# Changing a nanobody at its interface with DEALK_10200

The target, UPF0235 protein DEALK_10200 (possibly one domain of it): MSQAYVNFRVQPGAKKTEAVGFYAGSIKIKVAAVPEKGAANAALIEYLSRELGLPKDAIQIIRGHFGRNKSVAFEGLTPEEVKRRLIP

The starting binder, a 121-residue nanobody: QVQLVESGGGLVQAGGSLRLSCAASGFTRRILEMHWYRQAPGKEREWVAAIVTVDDTTHYADSVKGRFTISRDNAKNTVYLQMNSLKPEDTAVYYCNVMVEKDDDDYEEYWGQGTQVTVSA

A model of the two together, with the target as the first chain:
Amino acid sequence: MSQAYVNFRVQPGAKKTEAVGFYAGSIKIKVAAVPEKGAANAALIEYLSRELGLPKDAIQIIRGHFGRNKSVAFEGLTPEEVKRRLIP
Amino acid sequence: QVQLVESGGGLVQAGGSLRLSCAASGFTRRILEMHWYRQAPGKEREWVAAIVTVDDTTHYADSVKGRFTISRDNAKNTVYLQMNSLKPEDTAVYYCNVMVEKDDDDYEEYWGQGTQVTVSA
């Protein structure tokens, strides 16, 4: 088991980055980032790295780099482990 | 009118190579990402590879890393999938998928009709 793919719906402009629930097969995450697109993606990866206990290079956005619906690949966890750790 | 035309599929023996092409035409907005997906009989469609057009950053599914290479020709809006060291489990219909700029926070996606790749033992 090398990669898990998990879909996210990202809502920028929040005070704090946090996973807030499950929606239509995706995890909804509010992101505390300036309106610059690169900052939002970096903030997302940093949050996921911290919450999941994974190094940043084990987390890659593979789809939706410029949109709110994103697919992220994770090394070292199953999709269920990712979902459980983010929405306990 | 928007078109995605896949080509390059066929029958090949295990260990062989194929190069898939997907020519995108009729798009008036920027193509942001180009992807390959595949679907084997009786299985769900699975992601294979991606290229981000702004900087040509590439991503691959673990099952194809080291064997497949995604690339593109910006002048022709064409994406390629070079498939080396093919295995019978790579047998599938391969689909081109493009994501096109709609606004800063949104995109449209388009799918090709698919090209069959069959890898015999």

The site centered on a target strand ending in Arg63 and the following loop, from Gly64 to Arg68. The binder's Glu33, His35, Tyr37, Asn97, Met99 and Glu109 surrounded Arg63, while its Leu32, Val52 and Val54 met the target's Phe66. In the binder's framework, Trp47 rested against the target's Tyr5 and Ile62.

All structures and effects on binding described here were computed, and none has been tested experimentally. Residues are numbered sequentially along each chain, without an antibody numbering scheme. Each candidate was built from and compared with the template, the best design up to that point.

## Tyr107His and Glu109Ser

With Tyr107His and Glu109Ser in the binder's CDR3 loop, the candidate ranked lower. Tyr107 had lain against the target's Gly67, and Glu109 had formed a salt bridge with its Arg63. The model could not place this candidate reliably. A smaller ring or the missing charge could have been responsible.

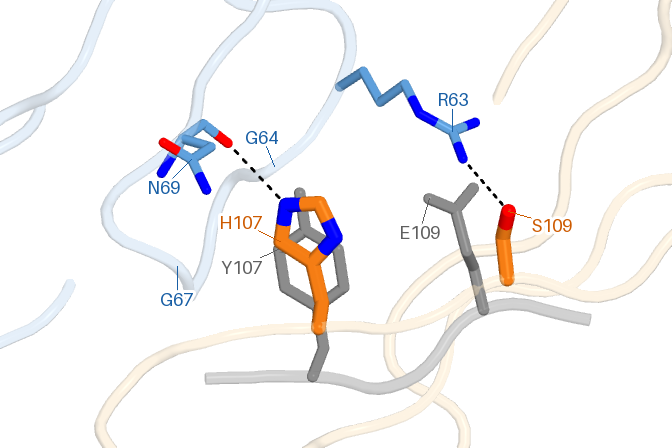
Tyr107His and Glu109Ser near the target's Arg63, Gly64, Gly67 and Asn69, with old side chains in gray, new ones in orange and target residues in blue. These views use one predicted model apiece and draw its polar contacts as dashes; a bond that most other predictions lack is treated as absent in the text.

## Tyr107Ile

Tyr107Ile alone made the nanobody far less likely to bind, by the model, and left its position uncertain. Glycine has no side chain, so the target's Gly67 exposes backbone that a flat ring can cover. Branched isoleucine was probably a poor substitute for that shape.

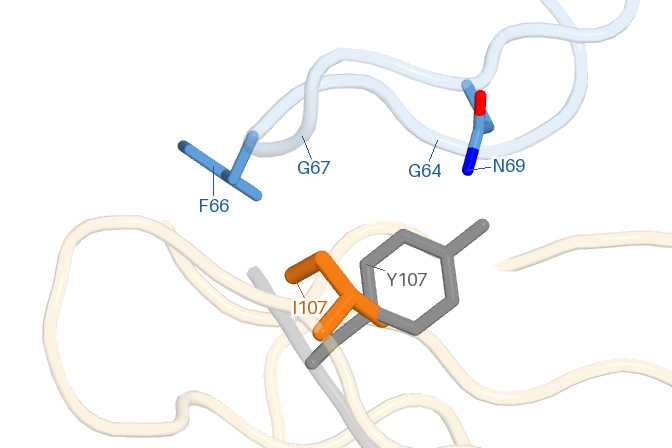
Tyr107Ile beside the target's Gly64, Phe66, Gly67 and Asn69.

## Asn97Tyr, Tyr107Ser and Glu109Trp

The predicted effect of Asn97Tyr, Tyr107Ser and Glu109Trp, all in CDR3, was strongly negative. No dependable complex emerged. Bulky rings replaced a hydrogen-bond partner and a salt-bridge partner of the target's Arg63, while the ring over Gly67 disappeared. Any of these could have hurt.

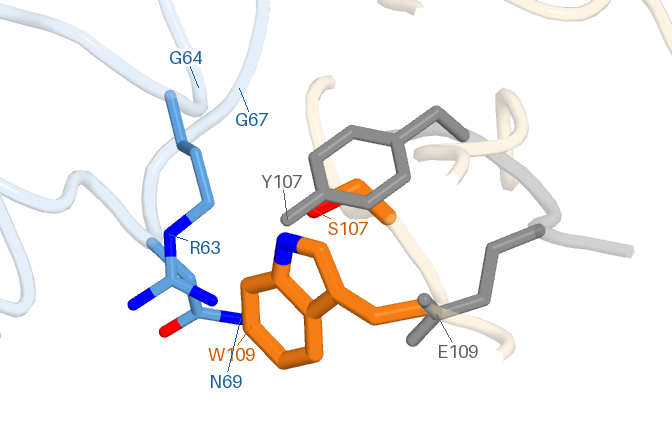
Tyr107Ser and Glu109Trp with the target's Arg63, Gly64, Gly67 and Asn69.

## Val52Gln, Asp105Tyr and Glu109Tyr

Combining Val52Gln in CDR2 with Asp105Tyr and Glu109Tyr in CDR3 ranked far lower. Val52 had nestled against the target's His65 and Phe66, whereas Asp105 had only grazed Lys37, Gly67 and Arg68. The new arrangement was unresolved, but losing a nonpolar contact and Glu109's bridge to Arg63 was plausibly costly.

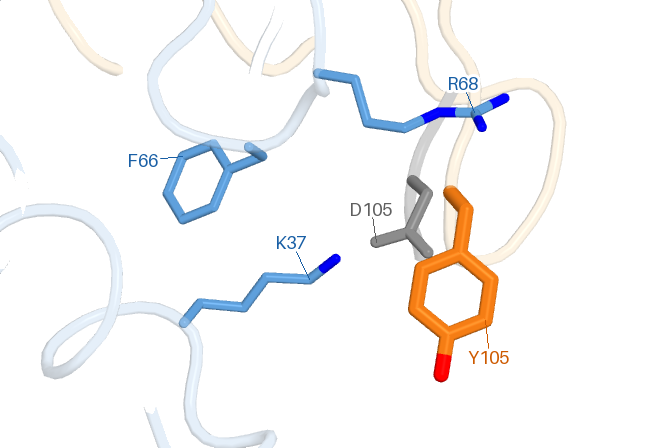
Asp105Tyr, overlaid on the template's pose, near the target's Lys37, Phe66 and Arg68.

## Asp105Asn

Asp105Asn left the ranking essentially unchanged. Asn105 made a backbone-to-backbone hydrogen bond with the target's Arg68, and the binder's Tyr107 gained contact with Asn69. The charge at 105 seemed dispensable, but the new contacts brought no clear advantage, and the template stayed.

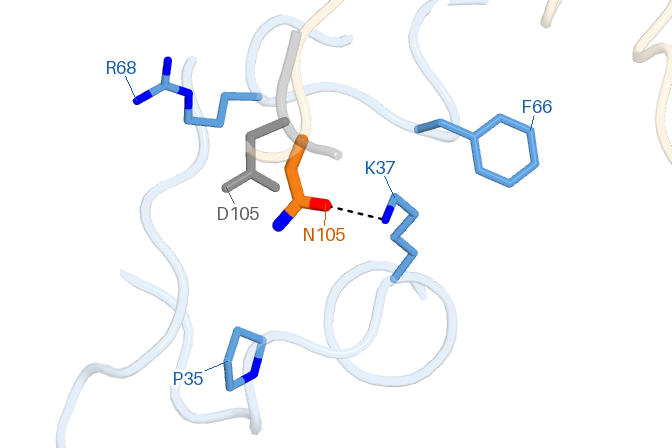
Asp105Asn among the target's Pro35, Lys37, Phe66 and Arg68.

## His59Asp, Asn97Arg and Tyr107His

A candidate carrying His59Asp, Asn97Arg and Tyr107His was much less likely to bind, by the model, which found no convincing placement. His59, in CDR2, had lightly brushed the target's Gln60 to Ile62 and His65. Arg97 put a positive charge where asparagine had hydrogen-bonded to the target's Arg63, so repulsion may have added to the loss of Tyr107.

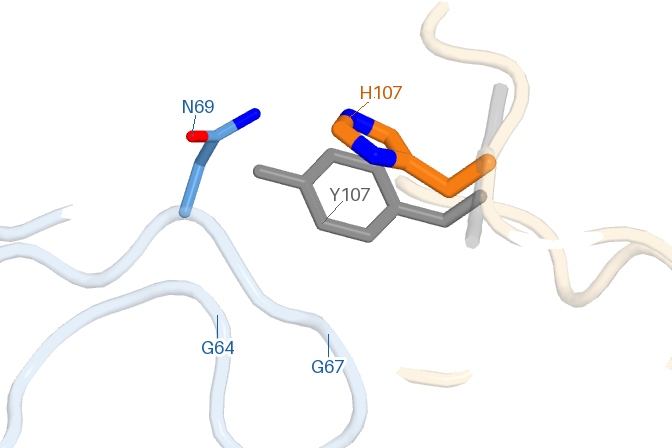
Tyr107His, overlaid on the template's pose, by the target's Gly64, Gly67 and Asn69.

## Met99Leu

Met99Leu, in CDR3, ranked higher and became the template. Both side chains leaned on the target's Arg63, and the binder's Tyr107 now also reached Asn69. Leucine is less flexible than methionine and may have supported the arginine more steadily while helping the loop settle.

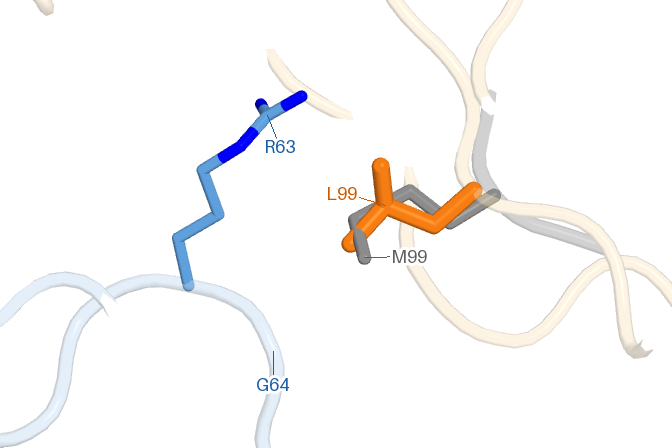
Met99Leu next to the target's Arg63 and Gly64.

## Leu99Phe, Asp104Pro and Asp106Ala

For the CDR3 changes Leu99Phe, Asp104Pro and Asp106Ala, the predicted effect was sharply negative, with no trustworthy pose. Asp104 had lacked a steady contact, and Asp106 had only skimmed the target's Phe66, Gly67 and Asn69. Phenylalanine may have crowded Arg63, though proline's rigidity or the lost charges could also explain the drop.

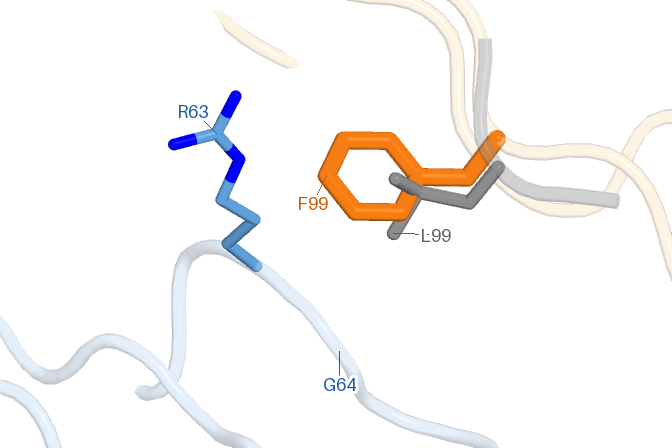
Leu99Phe beside the target's Arg63 and Gly64.

## Asn97Asp and Asp105Leu

Together, Asn97Asp and Asp105Leu ranked about level with the template and were not kept. Asp97 turned a hydrogen bond with the target's Arg63 into a salt bridge. Leu105 gave up the bridge that Asp105 made to Arg68 in this template, while retaining the backbone hydrogen bond and close contact. Gain and loss may have canceled.

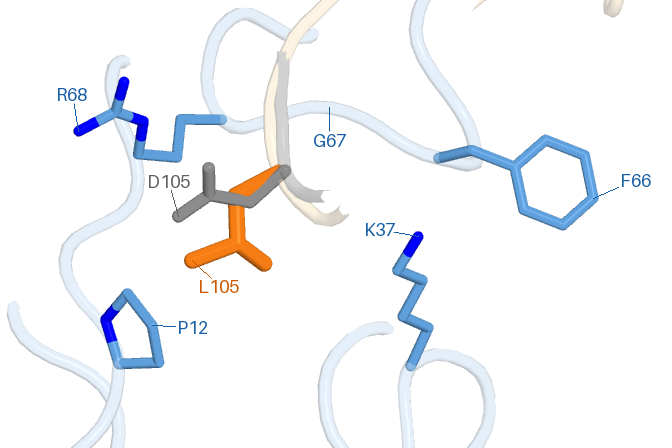
Asp105Leu with the target's Pro12, Lys37, Phe66, Gly67 and Arg68.

## Glu33Thr and Asp104Tyr

Glu33Thr with Asp104Tyr fell far down the ranking, and the binding geometry became uncertain. Glu33, in CDR1, had hydrogen-bonded to the backbone of the target's Gly64 and His65 and to the His65 side chain. Threonine probably could not reach as far. Asp104 had no steady contact to lose, although its replacement may have contributed.

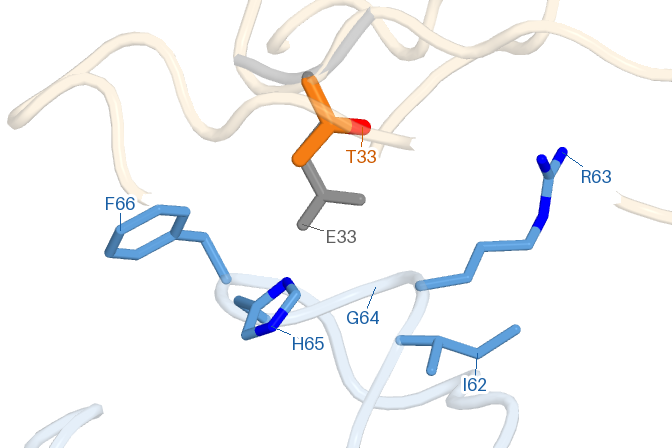
Glu33Thr, overlaid on the template's pose, along the target's Ile62 to Phe66.

## His59Leu and Asp105Leu

His59Leu paired with Asp105Leu was more likely to bind, by the model, and both changes entered the template. Leu59 traded histidine's hydrogen bonds with the target's Gln60 and His65 for nonpolar contact with Ile62, while still touching Gln60. Leu105 lost the bonds to Arg68 and barely reached the target. The fit against hydrophobic Ile62 seems the likelier benefit, but His59Leu was never tried alone.

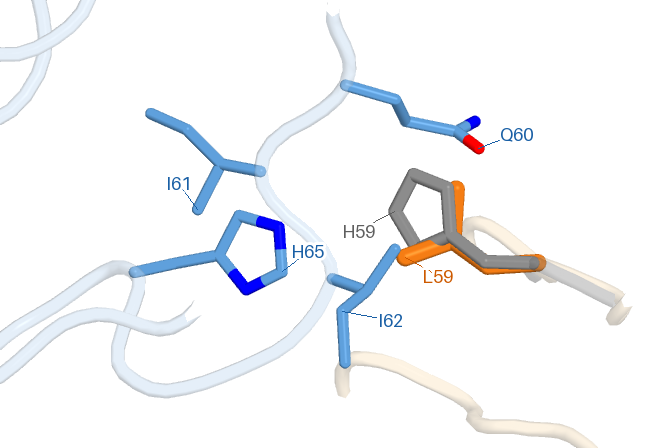
His59Leu facing the target's Gln60, Ile61, Ile62 and His65.

## Val52Tyr and Leu105Phe

Introducing Val52Tyr and Leu105Phe had a negative predicted effect. Tyr52 still met the target's His65 and Phe66, and Phe105 gained contact with Pro35 and Arg68, including a backbone hydrogen bond to the latter. However, the binder's Glu33 shifted toward Phe66, losing its close fit against Arg63 and His65 and its bond to the His65 side chain. The added bulk may have displaced it.

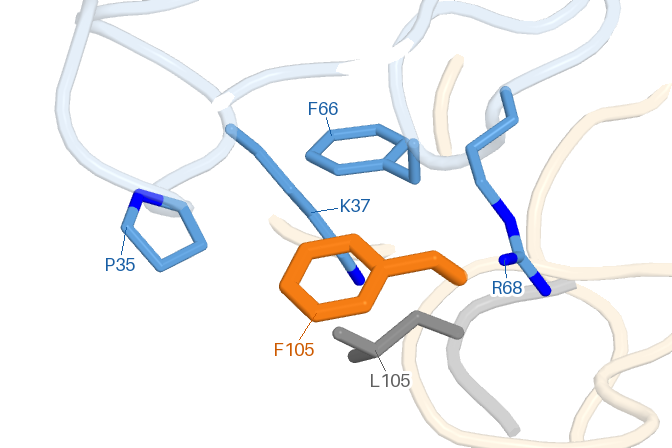
Leu105Phe near the target's Pro35, Lys37, Phe66 and Arg68.

## Glu33Gly, Val52Ile and Glu109Asp

Glu33Gly, Val52Ile and Glu109Asp produced a candidate that ranked much lower and could not be positioned with confidence. Glycine removed the side chain that bonded to the target's Gly64 and His65. Isoleucine added bulk beside Phe66, and aspartate shortened the reach toward Arg63.

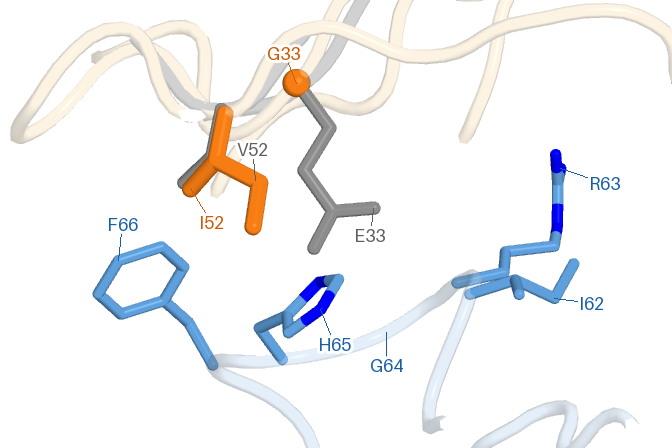
Glu33Gly and Val52Ile, overlaid on the template's pose, by the target's Ile62 to Phe66.

## Asp104Met

Asp104Met made no appreciable difference to predicted binding and was not carried forward. A glancing contact with the target's Arg68 gave way to an equally faint one with Phe66, suggesting that this position contributed little in this template.

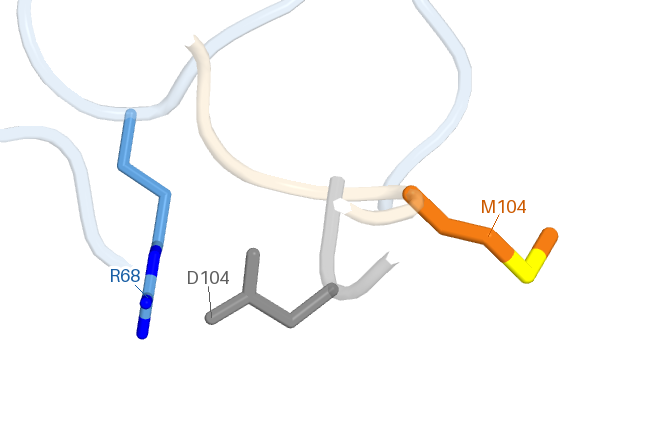
Asp104Met with the target's Arg68.

## Glu33Gln and Asp106Ser

With Glu33Gln and Asp106Ser, binding became far less likely, by the model, and no clear pose remained. Glutamine matches glutamate's length, but its neutral amide accepts hydrogen bonds less strongly, which may have mattered at the target's Gly64 and His65. Serine also removed the salt bridge that Asp106 made to Arg68 in this template, so the cause was ambiguous.

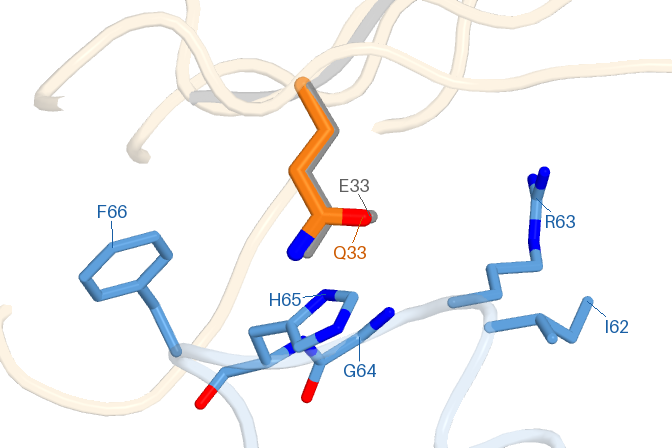
Glu33Gln, overlaid on the template's pose, against the target's Ile62 to Phe66.

## Leu99Ile, Leu105Val and Asp106Glu

The combination of Leu99Ile, Leu105Val and Asp106Glu ranked lower. Ile99 still touched the target's Arg63, Val105 gained contact and a backbone hydrogen bond with Arg68, and the salt bridge from position 106 moved from Arg68 to Arg9. These contacts did not explain the decline, though isoleucine and valine branch close to the backbone and might have strained CDR3.

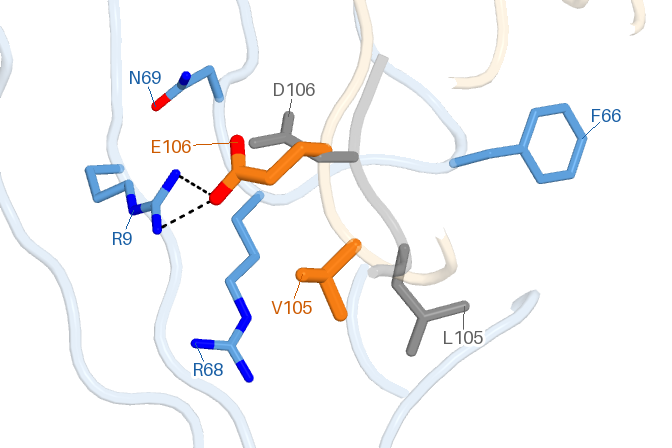
Leu105Val and Asp106Glu among the target's Arg9, Phe66, Arg68 and Asn69.

## Glu33Gly and Glu109Asp

The predicted effect of Glu33Gly and Glu109Asp was heavily negative, again without a reliable placement. Val52 was intact this time, so altering the two glutamates was enough for a large drop. The lost bonds to the target's Gly64 and His65 could not be separated from the shorter reach to Arg63.

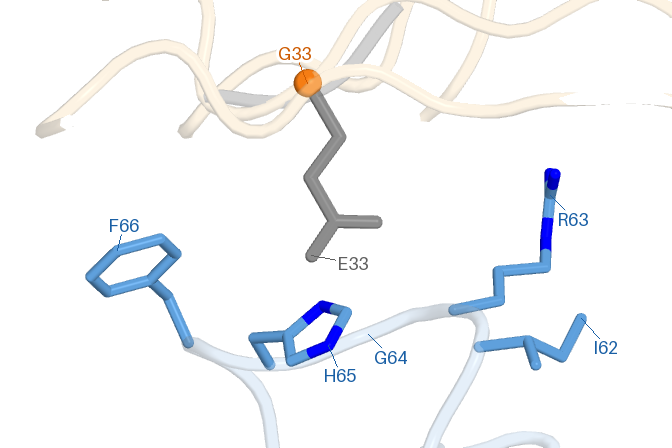
Glu33Gly, overlaid on the template's pose, beside the target's Ile62 to Phe66.

## Arg30Pro, Asn97Asp and Asp106Glu

Arg30Pro, Asn97Asp and Asp106Glu together ranked higher, and all were kept. Asp97 formed a salt bridge with the target's Arg63 in place of a hydrogen bond, and the longer Glu106 bridged to Arg9 instead of Arg68. Position 30 had no steady target contact before or after, though proline may have stiffened CDR1. Both acidic changes had appeared in candidates that did not improve, so no single change could take the credit.

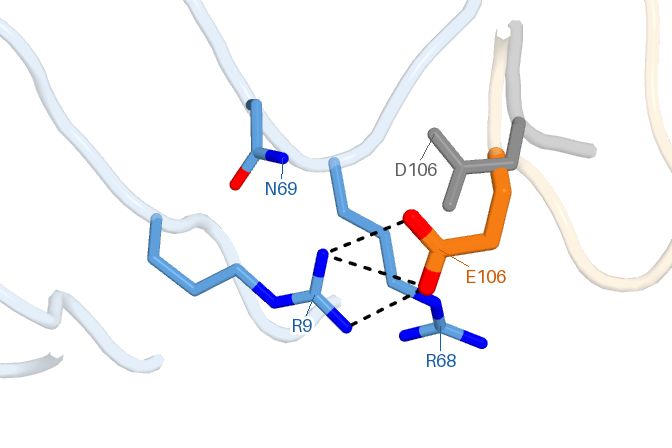
Asp106Glu with the target's Arg9, Arg68 and Asn69.

## The final design

The best design overall: QVQLVESGGGLVQAGGSLRLSCAASGFTRPILEMHWYRQAPGKEREWVAAIVTVDDTTLYADSVKGRFTISRDNAKNTVYLQMNSLKPEDTAVYYCDVLVEKDDLEYEEYWGQGTQVTVSA

It carried Arg30Pro, His59Leu, Asn97Asp, Met99Leu, Asp105Leu and Asp106Glu. It ranked far higher than the starting nanobody, and its interface was predicted with confidence.

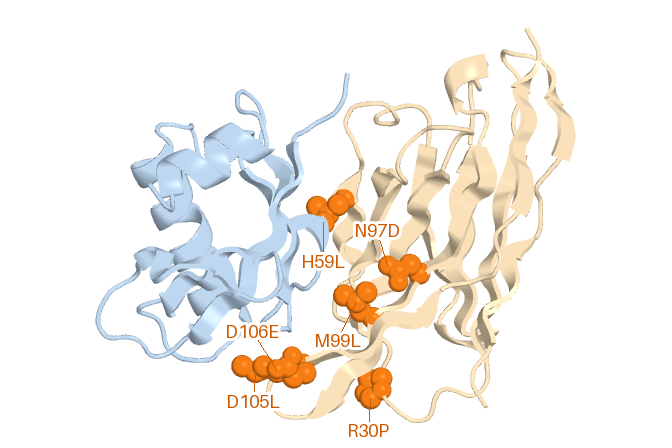
The whole final complex, with the target in pale blue, the binder in pale orange and side chains that differ from the start as orange spheres.

## What this target wants from a binder

The predictions favor surrounding the target's Arg63 with acidic and snug nonpolar side chains: Glu109 and Asp97 for salt bridges, Tyr37 for a hydrogen bond, and His35 and Leu99 alongside. They also favor Glu33 for bonding to the target's Gly64 and His65, and Tyr107 for covering Gly64, Gly67 and Asn69.

Around that center, the preferred design set Leu59 and Trp47 against the target's Ile62, and Leu32, Val52 and Val54 against Phe66. Its Asp104 and Glu106 paired with the target's Arg68 and Arg9, while Leu105 bonded to Arg68 through the backbone. Positions 104 and 105 appeared more forgiving, since each could lose its charge with little predicted effect.

The predictions argue against replacing Tyr107 and, on evidence from combined changes, against altering Glu33 or Glu109, enlarging Val52, or putting bulky or positive side chains beside the target's Arg63. Extra contacts at the edge were not worth disturbing that center.